# A minibinder interface with a DUF4920 domain

An aspartate, salt-bridged to binder arginines, stood out in the loop-rich site on the DUF4920 domain-containing protein of Marinihelvus fidelis. All structures were modelled, and effects on binding were predicted from them rather than measured.

Target sequence: MGDVTRLSAPVESTAEYEVFGDAMTDKAPGLSVSEAVASLGDNGPESVRVTTTINKVCQKKGCFFIAQEGDTVVRVTFHDYAFFIPTDTAGKPVTLVGELVRTPISQAQADHYADDLGEAPEPIAGAFEYAIEASSVLIQR

Starting minibinder, 89 residues: LREALRELREVLRELERADRNPGLEYEAWRAAERFNAVVRQNRRFFRRFRPELLRILKRFFEARNEEEYRRALRELIRIARELIRFAEQ

The predicted pose of the binder on its target:
């Protein structure tokens, strides 16, 4: 039994969902992760609305999460460290608004992220990752 | 603005308590989040401090060990004192 961390209060909370970060007045679904990545022309940044499922969450603070659709993996962080998500949100549907980039990643950074996820480090095959810096995140209950 | 100053003073006390006492990392994280929230809610007034605060927050929330955590916590305390002093003028 592990402890759940909820550093941030939601800005909107209902029986169906919680919103973190900026208010989300338009709650329409966005692109899938795969669609958003496919539409990225260069390295970005590109403003996106994405709907996906939270795969893994930073175990200590909820400071980022991983979304994965097939072979497409995106790391979602939160703008200016302005908010964090609950650490028990893996498996929940999420809609986010933010900026998507394709960015270099080092082995040291990948090792840091694995540690934050509670995972063993693995050698990285590529030299880049897809990342979204989210300003607003709606997590379904 | 008076509410912001009151909140910053509370944040500072919580950060200082965490610096004096081991095992209060969660309370320090919450205080830092509140600090960031106050500054974001008053971003025009605190504009000149935001770049340094964001760099400190990055080091604080991304600290990997006790030494990095303590160093960043003390930086956070220092900048909180600066903001309070600025707001009291």

That aspartate, target D80, shared a loop with Y81, A82 and F84, which faced binder helices 2 and 3. Each mutant was made from the best design so far and compared with it.

## Helix 3 and the adjoining loop

The first mutation was R to S at position 64, a binder loop site whose arginine rested against target H112. Predicted binding was essentially unchanged, and R64 stayed. Serine made no lasting contact, suggesting that the arginine's packing contributed little.

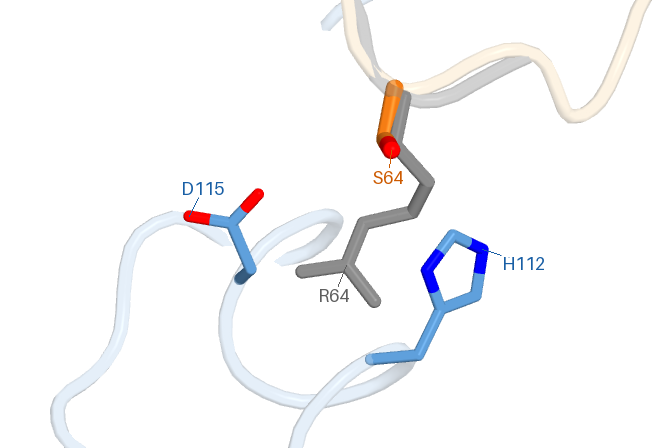
R to S at position 64 near target H112 and D115, with the old side chain gray, the new one orange and target residues blue. Here and below, any dashes link polar atoms that lie close in one sampled model; the description keeps to bonds found in a majority of the models.

F to L at position 61 replaced a ring that lay against target K61, Y81 and F84, at a residue also making a backbone hydrogen bond to K61. The computed verdict was a loss, and F61 stayed. The mutant could not be placed reliably on the target, so no contacts were available to explain this.

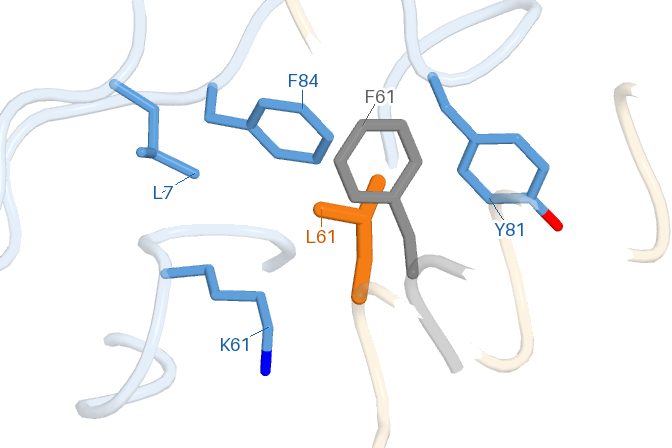
F to L at position 61, with target L7, K61, Y81 and F84.

## Around target F84 and D80

E to L at position 33 changed a helix 2 glutamate that touched target F84. This binder was predicted to engage far more tightly and became the best design so far. Leucine kept that contact and added target L7, probably because a nonpolar side chain suited this hydrophobic patch better than a carboxylate, which is costly to remove from water.

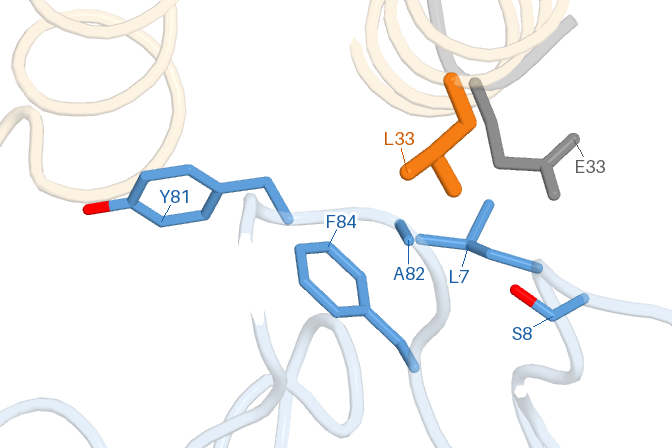
E to L at position 33, with target L7, S8, Y81, A82 and F84.

R to Y at position 50, on helix 3, removed a salt bridge to target D80. The mutation improved predicted binding and was carried forward. Tyrosine both hydrogen-bonded to D80 and lay against it, a combination that may have outweighed the flexible arginine's charge pairing.

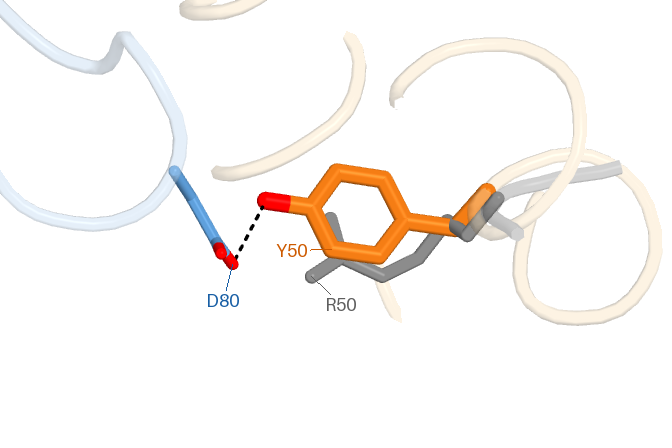
R to Y at position 50, with target D80.

## Target H112 and the N-terminal segment

R to N at position 64 again replaced the arginine beside target H112. The predicted effect was neutral, and R64 remained. Asparagine hydrogen-bonded to H112, but the similar results for arginine, serine and asparagine implied that little depended on this position.

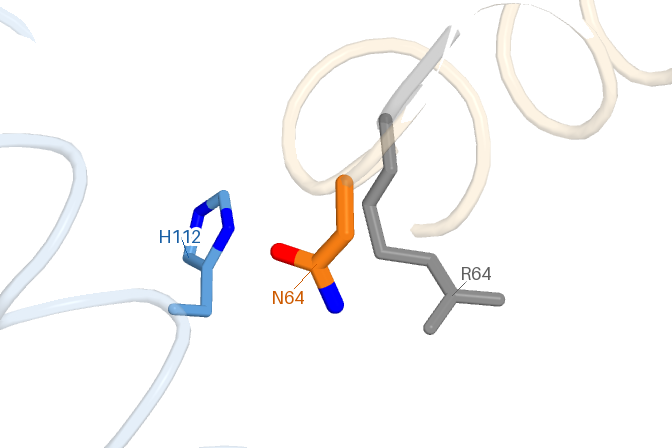
R to N at position 64, with target H112.

W to N at position 29 removed a large helix 2 ring spanning target L7, K60 and K61. The mutant was expected to bind about as tightly as the best design so far and was not adopted. Asparagine still reached target L7 and K61 but not K60, and binder F61 stopped packing against target K61. Those lost contacts apparently mattered little here.

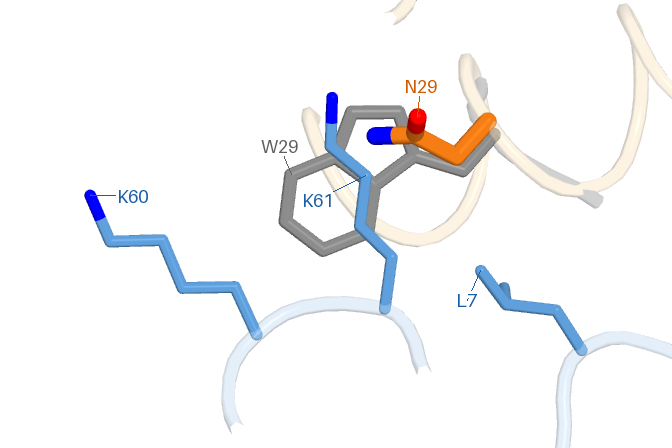
W to N at position 29, with target L7, K60 and K61.

One mutant combined Y to I at position 26 with K to R at position 58. The tyrosine had touched target T5 and L7, and the lysine target Y81. The pair improved predicted binding, and both were kept. I26 only grazed its predecessor's partners, R58 maintained the Y81 contact, and binder R30 now met target L7 and hydrogen-bonded to the backbone of target R6. The smaller residue may have made room for R30, although neither mutation was tested alone.

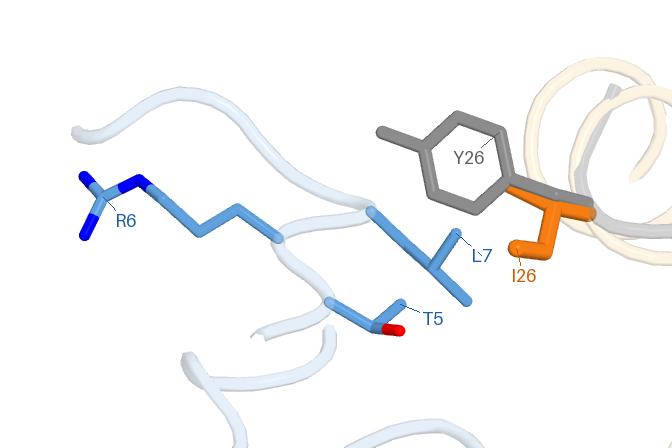
Y to I at position 26, with target T5, R6 and L7.

## The surroundings of target D80

R to K at position 40 altered a helix 2 residue that formed a salt bridge with target D80 and touched A82. The prediction was a loss, so R40 stayed. Lysine preserved the A82 contact but not the salt bridge, suggesting that arginine's reach and branched charged group mattered beyond charge alone.

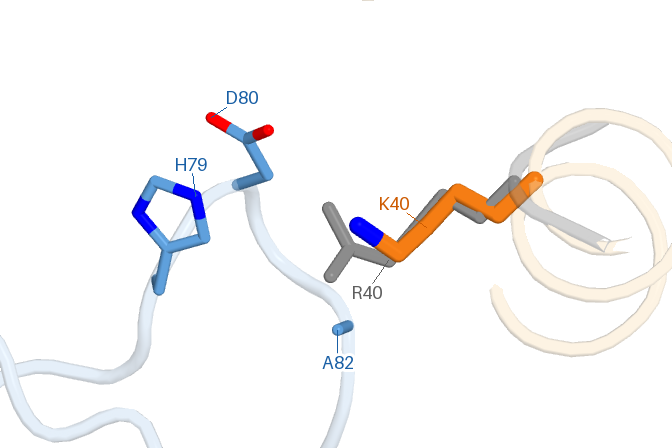
R to K at position 40, with target H79, D80 and A82.

I to A at position 26 was paired with L to E at position 54. The isoleucine had brushed target T5 and L7, while the helix 3 leucine sat against target D80. This binder was predicted to engage far less tightly and was discarded. A26 just reached L7, E54 brought negative charge close to D80, and binder Y50 lost its packing there. Repulsion was a plausible cause, though this mutant could not separate the mutations.

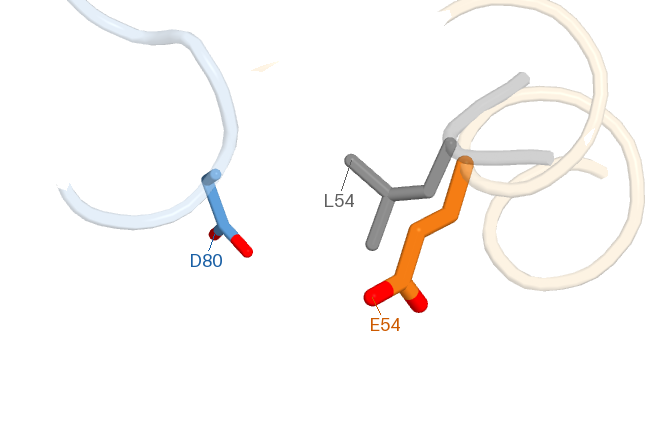
L to E at position 54 in the double mutant, with target D80.

L to E at position 54 was then made alone, replacing the same leucine beside target D80. It sharply reduced predicted binding, and L54 stayed. The like charges again lay close, and binder Y50 again lost its packing. The glutamate was thus sufficient for a large loss, probably by repelling the aspartate and disturbing its neighbours.

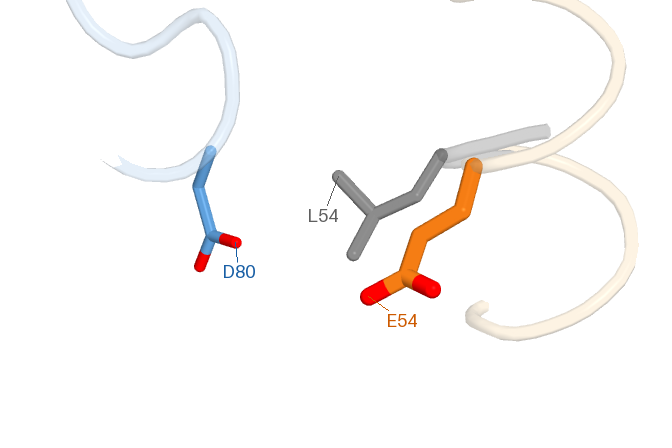
L to E at position 54 alone, with target D80.

## The surface spanning target L7, Y81 and F84

W to F at position 29 accompanied L to I at position 33. The tryptophan had contacted target L7, K60 and K61, and the leucine target L7 and F84. The computed result was a loss, and neither was kept. F29 missed K60, I33 retained both partners, and binder I26 settled against target L7. Isoleucine's branching near the backbone may have suited the helix less well, but the cause was not isolated.

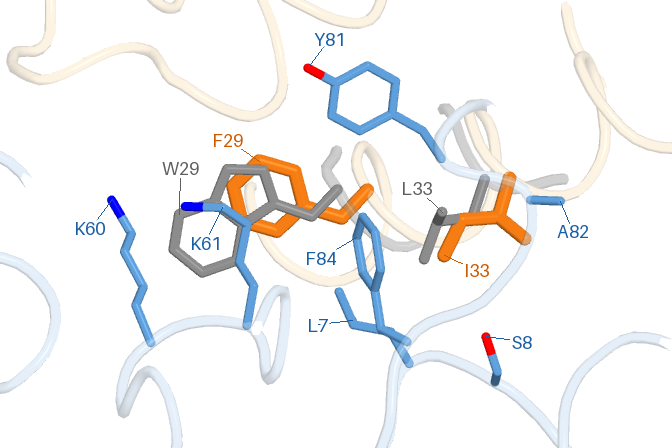
W to F at position 29 and L to I at position 33, with target L7, K60, K61 and F84 among the residues drawn.

R to Y at position 58 exchanged the helix 3 arginine lying against target Y81. The modelled binder held about as tightly as the best design so far, so R58 remained. Tyrosine also met Y81, suggesting that either side chain could supply the packing. Binder E62 now lay near the like-charged target D116, with no evident net penalty.

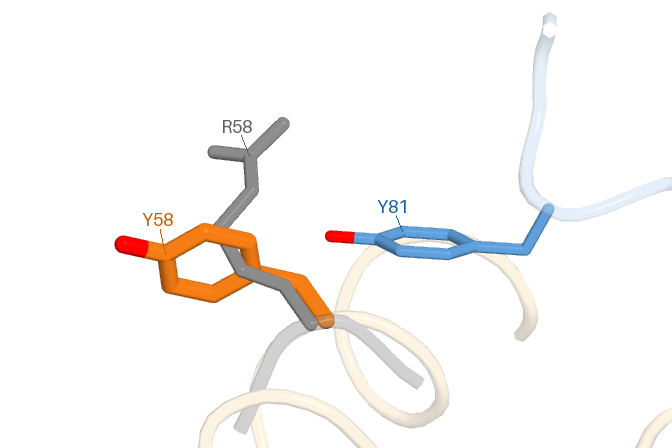
R to Y at position 58, with target Y81.

F to A at position 61 was combined with E to Q at position 62. The phenylalanine had contacted target K61, Y81 and F84, while the glutamate hydrogen-bonded to target Y81 and touched H112. Predicted binding fell steeply, and the pair was dropped. A61 reached only Y81, and Q62 made a backbone hydrogen bond to H112. Binder W29 traded target K60 for F84, and binder R30 lost its bond to target R6. Removing the ring probably left a packing gap, consistent with the earlier leucine result, although Q62 may have contributed.

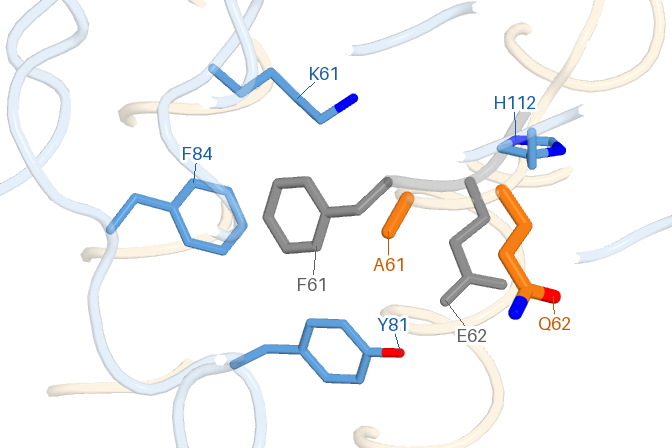
F to A at position 61 and E to Q at position 62, with target K61, Y81, F84 and H112.

W to M at position 29 and L to M at position 54 replaced the ring over target L7, K60 and K61 and the leucine beside target D80. The predicted verdict was a loss, and neither was adopted. M29 kept L7 and K61, and M54 still touched D80. The contacts did not explain the result, since asparagine at position 29 had also given up target K60 without evident cost.

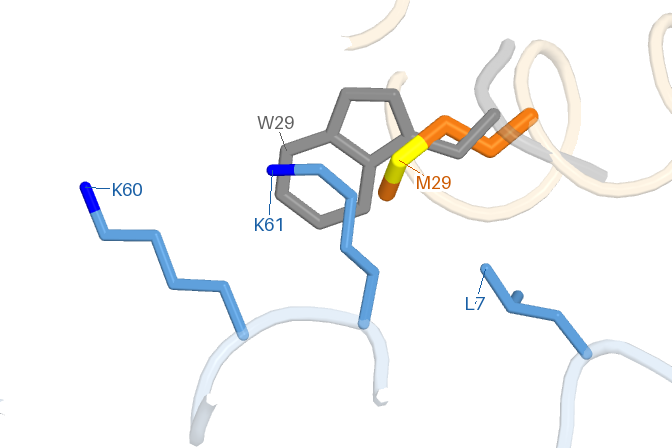
W to M at position 29, with target L7, K60 and K61.

L to M at position 57 changed a helix 3 residue that only skimmed target Y81. This binder was predicted to hold less tightly, and L57 stayed. Methionine made fuller contact with Y81, so the contacts did not account for the loss; ordering a more flexible side chain may have carried a cost.

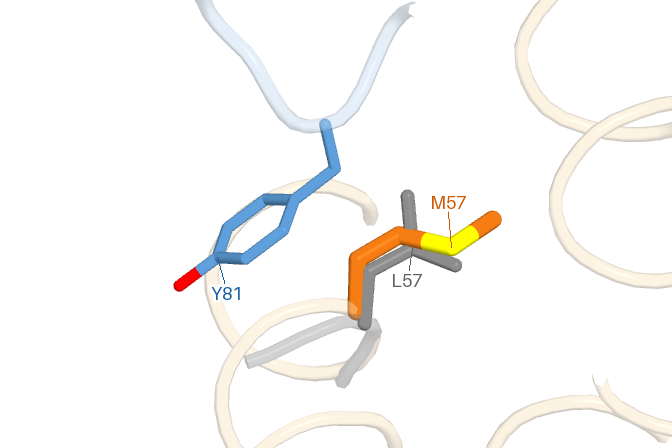
L to M at position 57, with target Y81.

L to M at position 33 came with E to D at position 62. The leucine had bridged target L7 and F84, and the glutamate had hydrogen-bonded to target Y81 and touched H112. Together they reduced predicted binding and were not retained. M33 met target F83 and F84 but left L7, while the shorter D62 scarcely reached Y81 or H112. Either change could have been responsible.

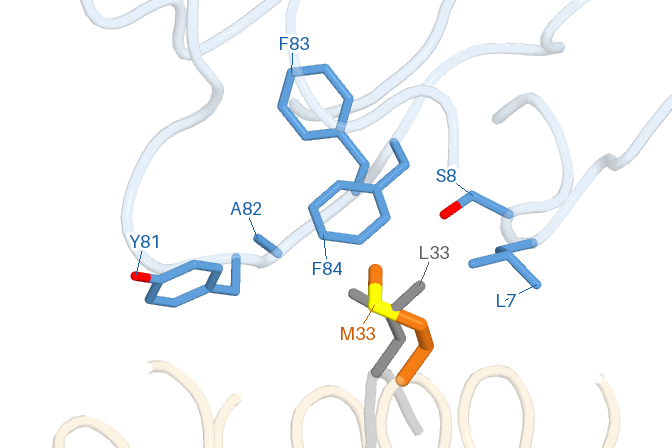
L to M at position 33, with target L7, S8, Y81, A82, F83 and F84.

## The interface as a whole

The best design overall carried Y to I at position 26, E to L at position 33, R to Y at position 50 and K to R at position 58. It was predicted to bind far better than the starting design, with a confidently modelled interface.

Final sequence: LREALRELREVLRELERADRNPGLEIEAWRAALRFNAVVRQNRRFFRRFYPELLRILRRFFEARNEEEYRRALRELIRIARELIRFAEQ

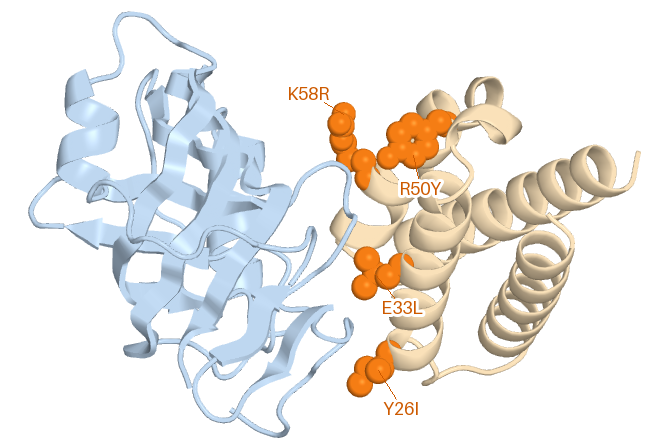
The final complex, with the target pale blue, the binder pale orange and side chains that differ from the start as orange spheres.

The predictions favored a binder with leucine at position 33 against target L7 and F84, and phenylalanine at 61 across target K61, Y81 and F84. Around target D80, they favored a salt-bridging arginine at 40, a hydrogen-bonding tyrosine at 50 and a nonpolar leucine at 54. Binder I26 and R58 were favored as a pair. Binder R30, N36 and E62 supplied further hydrogen bonds, though none was tested alone. Position 64 tolerated small polar residues, 29 accepted asparagine, and 58 accepted tyrosine.

The predictions weighed most heavily against an acidic residue at 54 and against combining alanine at 61 with glutamine at 62. They also disfavored glutamate at 33, lysine at 40, methionine at 57 and leucine at 61.